Mutations in a minibinder against SufBD

The target is the SufBD protein from Eubacteriales, possibly a single domain of it.

Target sequence: MEHEQIAAQVKKLTGKNNDAAYAALCTLEAESEASAAVCVFWDAFAAMLDDKRTYVRMRGMVLLACNAQWAGPEQVMEMLERYLAHITDEKAAAARWCVQRLPQFAAACPGCFPRARQALLCADLSRYSESMASLLERDIRAALKRLPEK

Starting binder sequence: SKEKKEELKKEFIKVAKKIIKENPEEIKKLFKSGLSLSKLVKAAFKDYPELVNEIKAEDEDMFNELIYDFYELILEHEAKAEKQ

Structure prediction before any mutation:
């Protein structure tokens, strides 16, 4: 995709049309698999993590994770604590997406694995219902398997 | 208004819980079908189009957050069923 086409899709991620935003997320994720062209918007995706809107934070998590390979270990390390904070996002759905994508995000920076593992193991899930905490615990166990100690 | 938004939010959650409780297998099928969350809400709330339309008209941002509240209610219901 051309840069202007990518920029137009990125703009949709923070819009109010959830169907258009979901389609844009899928398009940008697929493009991010093929090339570094989407990674130019890394700072925009980082800003999405701080959005008051849950769906915007969740899309930010996905796009940071799938562009981490292009951003490189220095940018991933710089972003690490901001990303890890969402393991206990105020919304359980966002916390789950954060945990599910964490191994993909951290893979670009294997030196981040010890800190990522520590954040998962030490996550305080008391803010969530028993049911949601149980789902999050399963997600954490799955993520830890993808973040080997060695 | 602020009061109207809170009334609509409460009604949405009330109806959402009723839909999940009364139609658990249909909701599970919709949830696993791969629909976007927006399309999931449209299908699940097919008998309450006036409520959905009024919420969208009142505050689109609120509606977008309620979609994720519905998603979480489905996840909670599914998690409780697994513990059985």
């Amino acid at each position: 995709m051309e840069h202007e086409q990518i920029a137009a899709q990125v703009k949709k991620l923070t819009g109010k049309n959830n169907d258009a935003a979901y389609a844009a997320l899928c398009t940008l994720e697929a493009e991010s698999e093929a090339s570094a062209a989407v990674c130019v918007f890394w700072d925009a995706f980082a800003a999405m993590l701080d959005d008051k809107r849950t769906y915007v934070r969740m899309r930010g998590m996905v796009l940071l994770a799938c562009n981490a390979q292009w951003a490189g270990p220095e940018q991933v390390m710089e972003m690490l604590e901001r990303y890890l904070a969402h393991i206990t996002d105020e919304k359980a759905a966002a916390a789950r997406w954060c945990v599910q994508r964490l191994p993909q995000f951290a893979a670009a920076c294997p030196g981040c694995f010890p800190r990522a593992r520590q954040a998962l193991l030490c996550a305080d899930l008391s803010r969530y219902s028993e049911s949601m905490a149980s789902l999050l615990e399963r997600d954490i166990r799955a993520a830890l398997k993808r973040l080997p100690e060695k | 208004s602020k009061e109207k938004k809170e009334e609509l939010k409460k009604e949405f959650i009330k109806v959402a819980k009723k839909i999940i409780k009364e139609n658990p297998e249909e909701i599970k099928k919709l949830f696993k079908s791969g629909l976007s969350l927006s399309k999931l809400v449209k299908a699940a709330f097919k008998d309450y189009p006036e409520l959905v339309n009024e919420i969208k008209a009142e505050d689109e941002d609120m509606f977008n957050e309620l979609i994720y509240d519905f998603y979480e209610l489905i996840l909670e219901h599914e998690a409780k069923a697994e513990k059985q």

All structures and binding changes here are computed predictions, not laboratory measurements.

The first step is Tyr68Val, in the binder's fifth helix. The starting binder cannot be placed reliably, so the tyrosine's contacts are unknown. The result is a large predicted gain. Val68 rests against target Thr54 and Tyr55, where an aliphatic side chain probably fits better than a bulky ring. This design becomes the parent sequence, the one that each step modifies and is compared with.

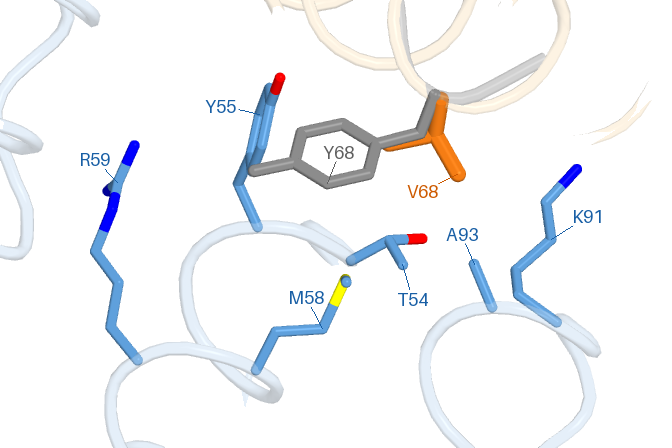
Tyr68Val near target Thr54 and Tyr55, with the old side chain gray, the new one orange and target residues blue. These views use one predicted model apiece and draw its polar contacts as dashes; the description keeps to bonds found in a majority of the models.

Step two pairs Glu72Asp with Lys83Glu in the same helix. Glu72 hydrogen-bonds to the backbone of target Ala92 and Ala93, while Lys83 grazes target Ser134. The pair is predicted to impair binding and is dropped. Asp72 keeps only the Ala93 bond, perhaps because it is shorter, though Glu83, brushing target Ser131, may also contribute.

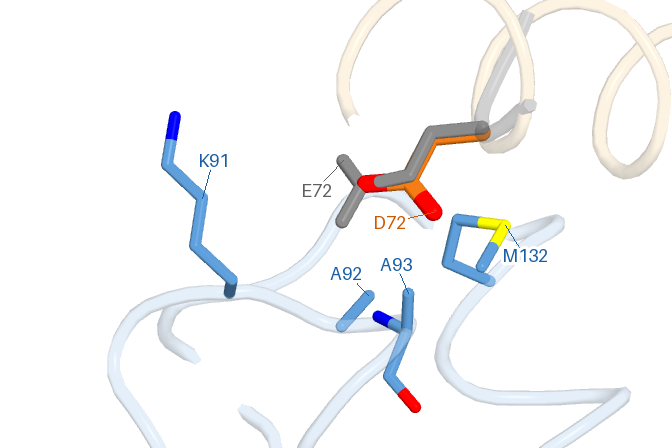
Glu72Asp beside target Ala92 and Ala93.

Step three, Glu72Met, replaces that backbone-binding glutamate alone. A large predicted loss follows, and the binder no longer has a reliable placement. Methionine lacks the carboxylate, a good acceptor for backbone amides, which suggests that those bonds anchor the helix.

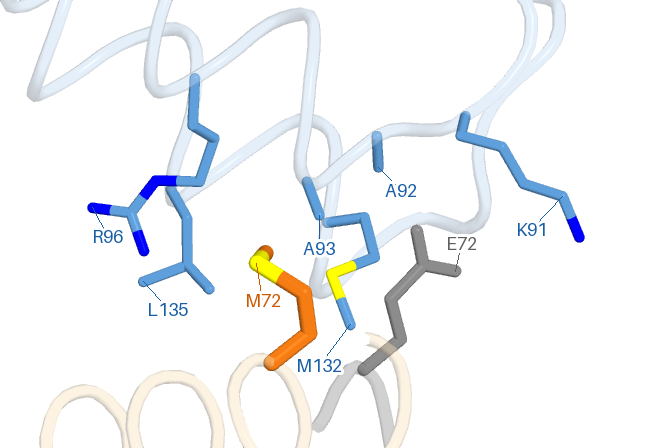
Glu72Met near target Ala92, Ala93 and Arg96.

One turn along, step four makes Glu76His. The glutamate hydrogen-bonds to target Ser129 and lies against target Met132. This mutation is predicted to impair binding. Histidine only skims those residues and target Ser131, apparently unable to reproduce the bond or the packing.

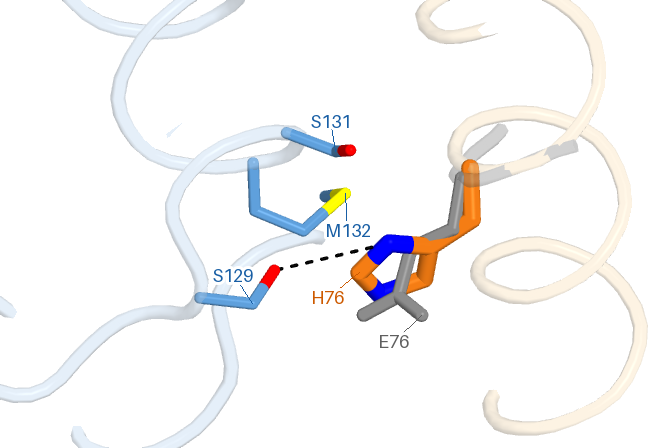
Glu76His beside target Ser129, Ser131 and Met132.

Step five, Leu37Ser, alters a binder loop residue that leans on target Tyr55. It brings a predicted gain and joins the parent sequence. Serine keeps that contact and adds a hydrogen bond to target Asn18, which leucine's side chain cannot form, a plausible source of the benefit.

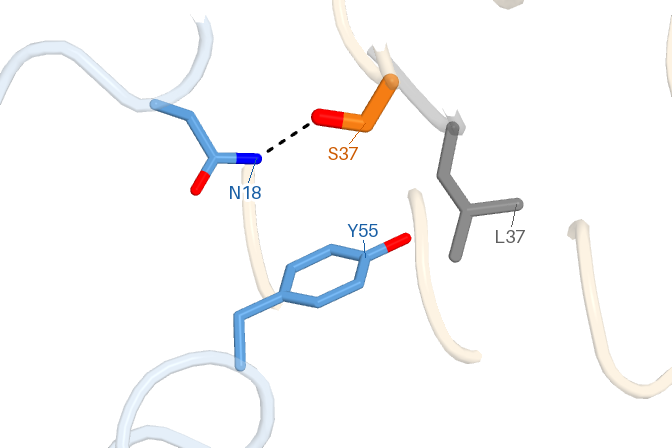
Leu37Ser with target Asn18 and Tyr55.

Step six is Glu60Tyr, early in the fifth helix, where the glutamate now just grazes target Lys16. Predicted binding is essentially unchanged, so Glu60 stays. Tyrosine lies more fully against the lysine, but that seems to add little.

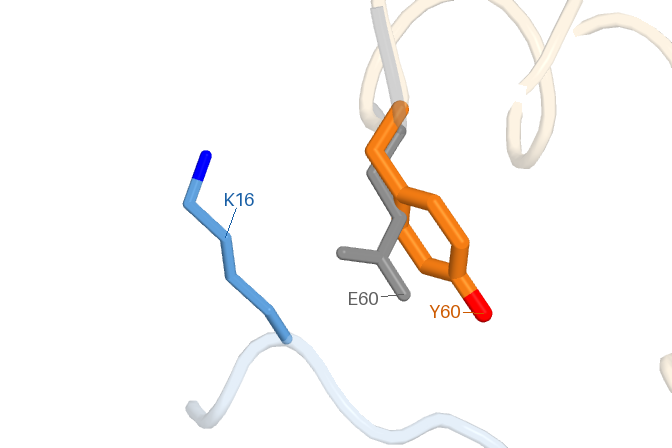
Glu60Tyr next to target Lys16.

Step seven combines Glu76Asp and Lys80Glu. Glu76 bonds to target Ser129 and contacts target Ser131 and Met132, while Lys80 brushes Ser131. Together they give a predicted loss. Asp76 bonds to both serines and Glu80 still brushes Ser131, so the contacts offer no clear explanation.

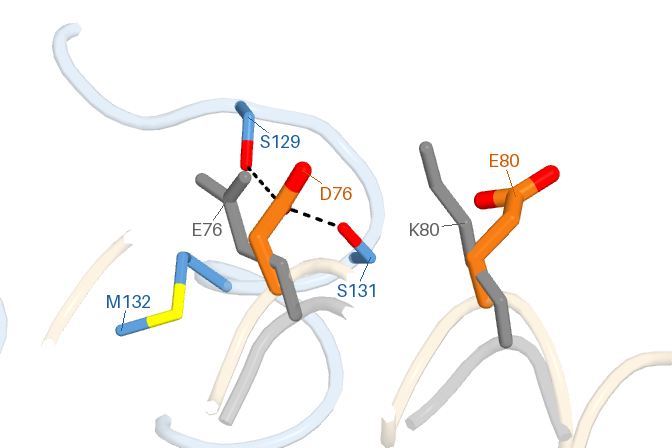
Glu76Asp and Lys80Glu near target Ser129, Ser131 and Met132.

Step eight, Glu76Tyr, again replaces the partner of target Ser129. It is predicted to impair binding greatly. Tyrosine contacts only target Ser131, and the binder's distant loop loses bonds to target Asn18 and Asp19. The ring may fit poorly enough to shift the whole binder.

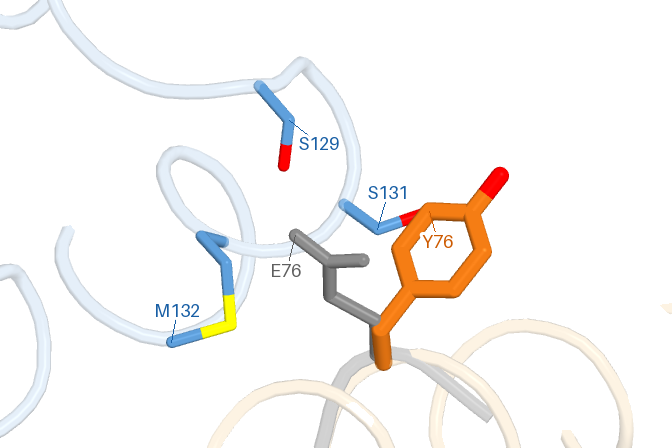
Glu76Tyr beside target Ser129, Ser131 and Met132.

Step nine makes Asn64Asp and Glu72Asp in the fifth helix. Asn64 rests on target Asn18, and Glu72 holds the backbone of target Ala92 and Ala93. The outcome is a predicted loss. Asp64 bonds to Asn18 while binder Ser37 lets go of it, and Asp72 trades both backbone bonds for contact with target Met132. Insufficient reach at position 72 is again plausible, though not isolated.

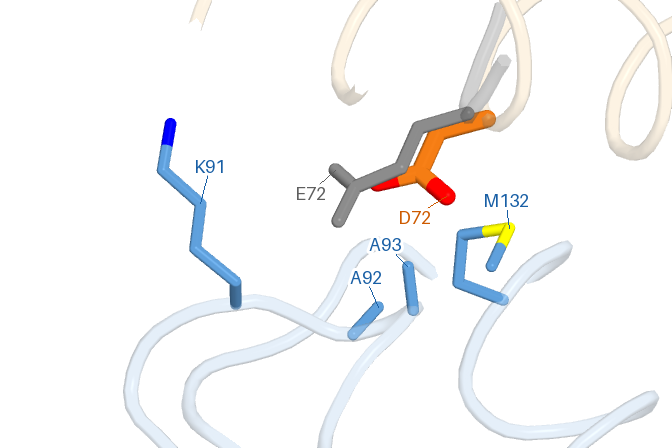
Glu72Asp near target Ala92, Ala93 and Met132.

Step ten joins Ser36His in the loop with Lys56Met in the fourth helix. Ser36 bonds to target Asp19 and touches target Tyr22, whereas Lys56 has no lasting target contact. The pair is predicted to improve binding, and both are kept. His36 nestles against target Tyr22, Tyr55 and Trp97, while Met56 finds no stable partner. A ring among aromatic residues is an appealing explanation, but the two effects cannot be separated.

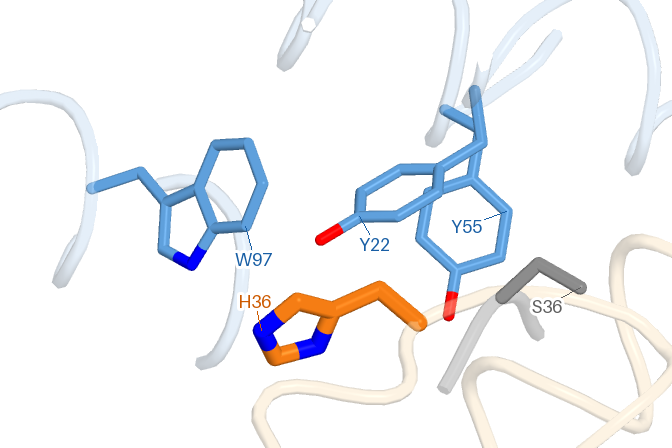
Ser36His with target Tyr22, Tyr55 and Trp97, the old binder overlaid on the new pose.

Step eleven introduces Ser38Gln in the third helix and Ala79Met in the fifth. Ser38 bonds to target Asp19 through both side chain and backbone, and Ala79 touches target Ser131 and Leu135. A predicted gain carries both into the parent sequence. Gln38 retains the backbone bond and reaches the backbone of target Lys16, while Met79 extends its packing to target Arg138. Greater reach at either site could be responsible.

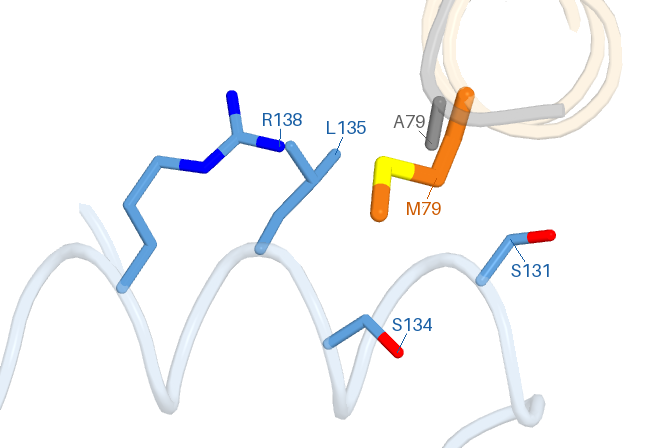
Ala79Met beside target Ser131, Leu135 and Arg138.

Step twelve, Val68Leu, enlarges a residue now seated against target Thr54, Tyr55 and Lys91. The prediction hardly moves, and valine stays. Leucine exchanges Lys91 for target Met58 as other contacts come and go, suggesting room for either aliphatic residue.

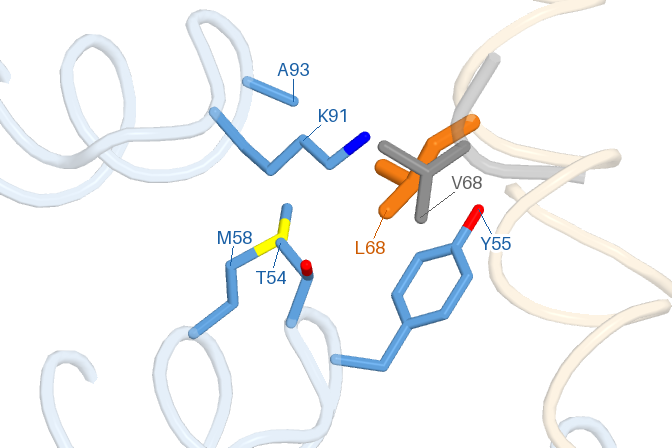
Val68Leu among target Thr54, Tyr55, Met58 and Lys91.

Step thirteen is Lys80Leu, at a position that only skims target Ser131. It produces a predicted loss. Leucine makes the same faint contact, but binder Lys83 loses a salt bridge to target Glu130, so the cost may be indirect.

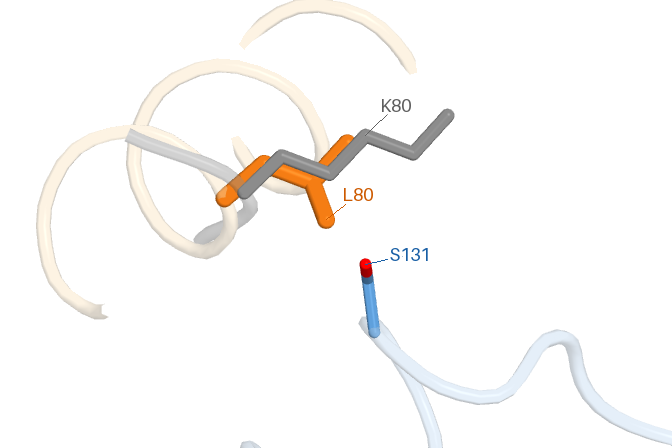
Lys80Leu next to target Ser131.

In step fourteen, Leu75Glu changes a fifth-helix residue lying on target Met132. Predicted binding stays about level, and leucine is retained. Glutamate forms a salt bridge with target Arg96, which may offset the lost hydrophobic packing.

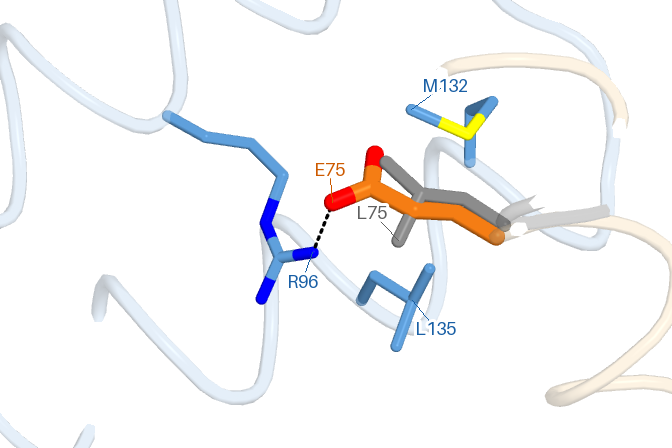
Leu75Glu near target Arg96, Met132 and Leu135.

Step fifteen tests Asn64Gln with Lys83Arg. Asn64 now bonds to target Asn18 and the backbone of target Lys16, and Lys83 pairs with target Glu130. The predicted loss is large. Gln64 keeps only Asn18, Arg83 scarcely reaches Glu130, and binder Gln38 loses both its bonds. Similar chemistry with different geometry seems insufficient at one or both positions.

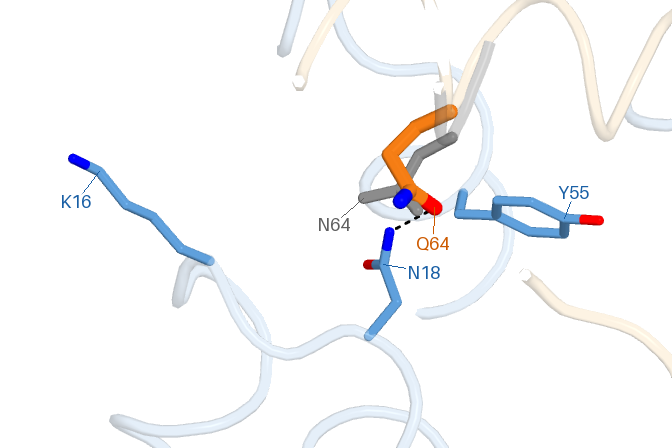
Asn64Gln with target Lys16, Asn18 and Tyr55.

Step sixteen combines His36Asp and Leu75Glu. His36 lies against target Tyr22 and Tyr55, its backbone bonding to target Asn18, while Leu75 contacts target Met132. The combination is predicted to impair binding. Glu75 again pairs with target Arg96, but Asp36 holds no stable contact. Since Leu75Glu alone is neutral, the likelier cause is aspartate, a poor match for an aromatic patch.

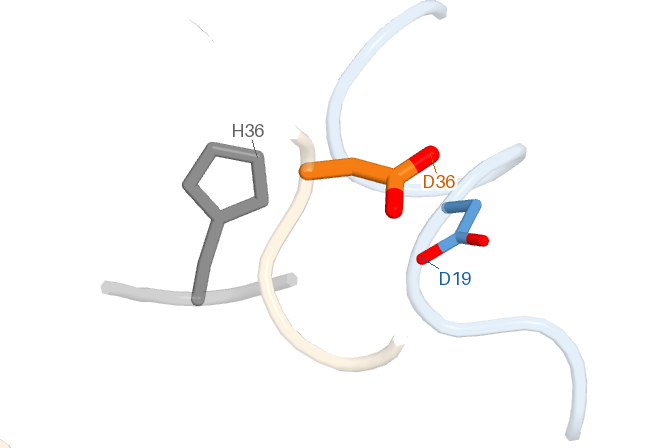
His36Asp near target Asp19, the old binder overlaid on the new pose.

Step seventeen makes Ile67Val and Leu75Arg, at fifth-helix residues resting on target Tyr55 and Met132 respectively. A large predicted loss results. Val67 only grazes Tyr55, and Arg75 bonds to target Gln100 instead of covering Met132. Thinner packing, or a positive charge near target Arg96, could explain it.

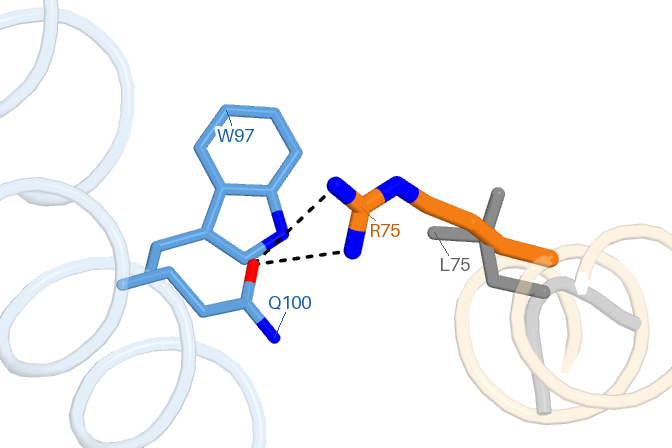
Leu75Arg near target Trp97 and Gln100, the old binder overlaid on the new pose.

Step eighteen pairs His36Leu with Met79Ala. His36 sits on target Tyr22 and Tyr55, and Met79 spans target Ser131, Leu135 and Arg138. These mutations are predicted to impair binding. Leu36 merely brushes target Asn18, and Ala79 keeps only Leu135. Both sites lose packing, so either may be to blame.

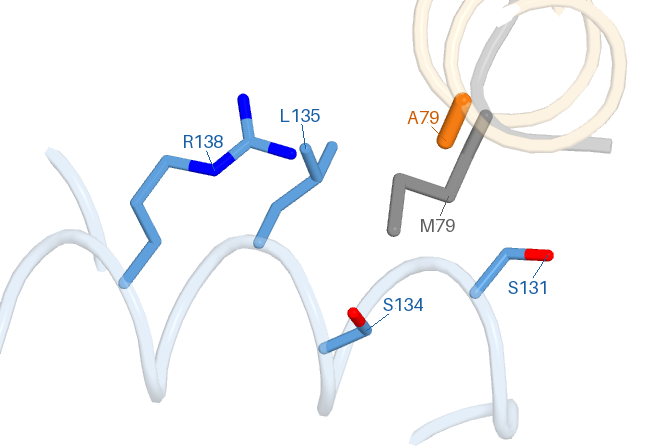
Met79Ala beside target Ser131, Leu135 and Arg138.

Step nineteen, Gln38Asp, replaces the residue bonded to target Lys16 and Asp19. It yields a predicted loss. Aspartate bonds to target Asn18 instead, and binder Lys39 and Asn64 each lose a bond. Its short reach, or repulsion from Asp19, may unsettle this network.

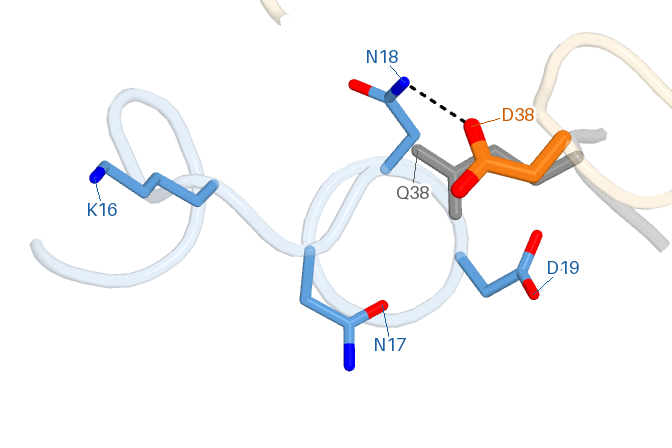
Gln38Asp with target Lys16, Asn18 and Asp19.

The best design is the parent sequence from step eleven, carrying Ser36His, Leu37Ser, Ser38Gln, Lys56Met, Tyr68Val and Ala79Met. It has a confidently modelled interface and shows a large predicted gain over the start.

Final binder sequence: SKEKKEELKKEFIKVAKKIIKENPEEIKKLFKSGLHSQKLVKAAFKDYPELVNEIMAEDEDMFNELIVDFYELILEHEMKAEKQ

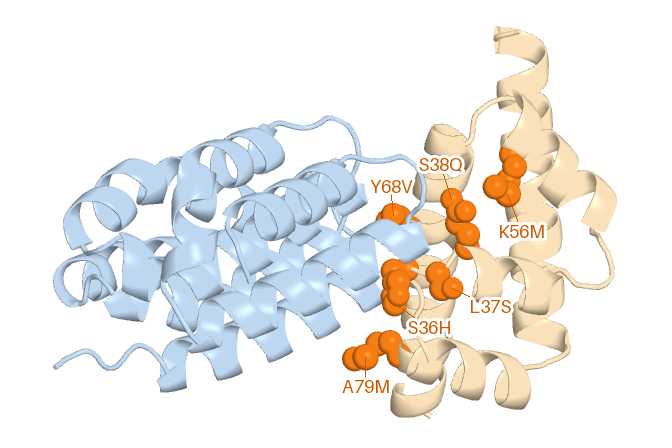
The final complex, with the target pale blue, the binder pale orange and side chains that differ from the start as orange spheres.

Against this target, the predictions favor an interface carried by the binder's fifth helix. Position 68 suits valine or leucine against target Thr54 and Tyr55. Glutamate is preferred at 72, for the backbone of target Ala92 and Ala93, and at 76, for target Ser129. Position 75 accepts leucine or glutamate, and 80 does better with lysine than leucine. Binder Asn64, Ile67, Met79 and Lys83 also look worth keeping, although that evidence comes from paired mutations.

In the binder's loop and the start of its third helix, the predictions favor histidine at 36 against the target's tyrosines, with serine at 37 and glutamine at 38 for hydrogen bonds to the target stretch from Lys16 to Asp19. They disfavor tyrosine at binder positions 68 and 76, histidine at 76, methionine at 72 and aspartate at 36 or 38, and they argue more tentatively against shortening either anchoring glutamate.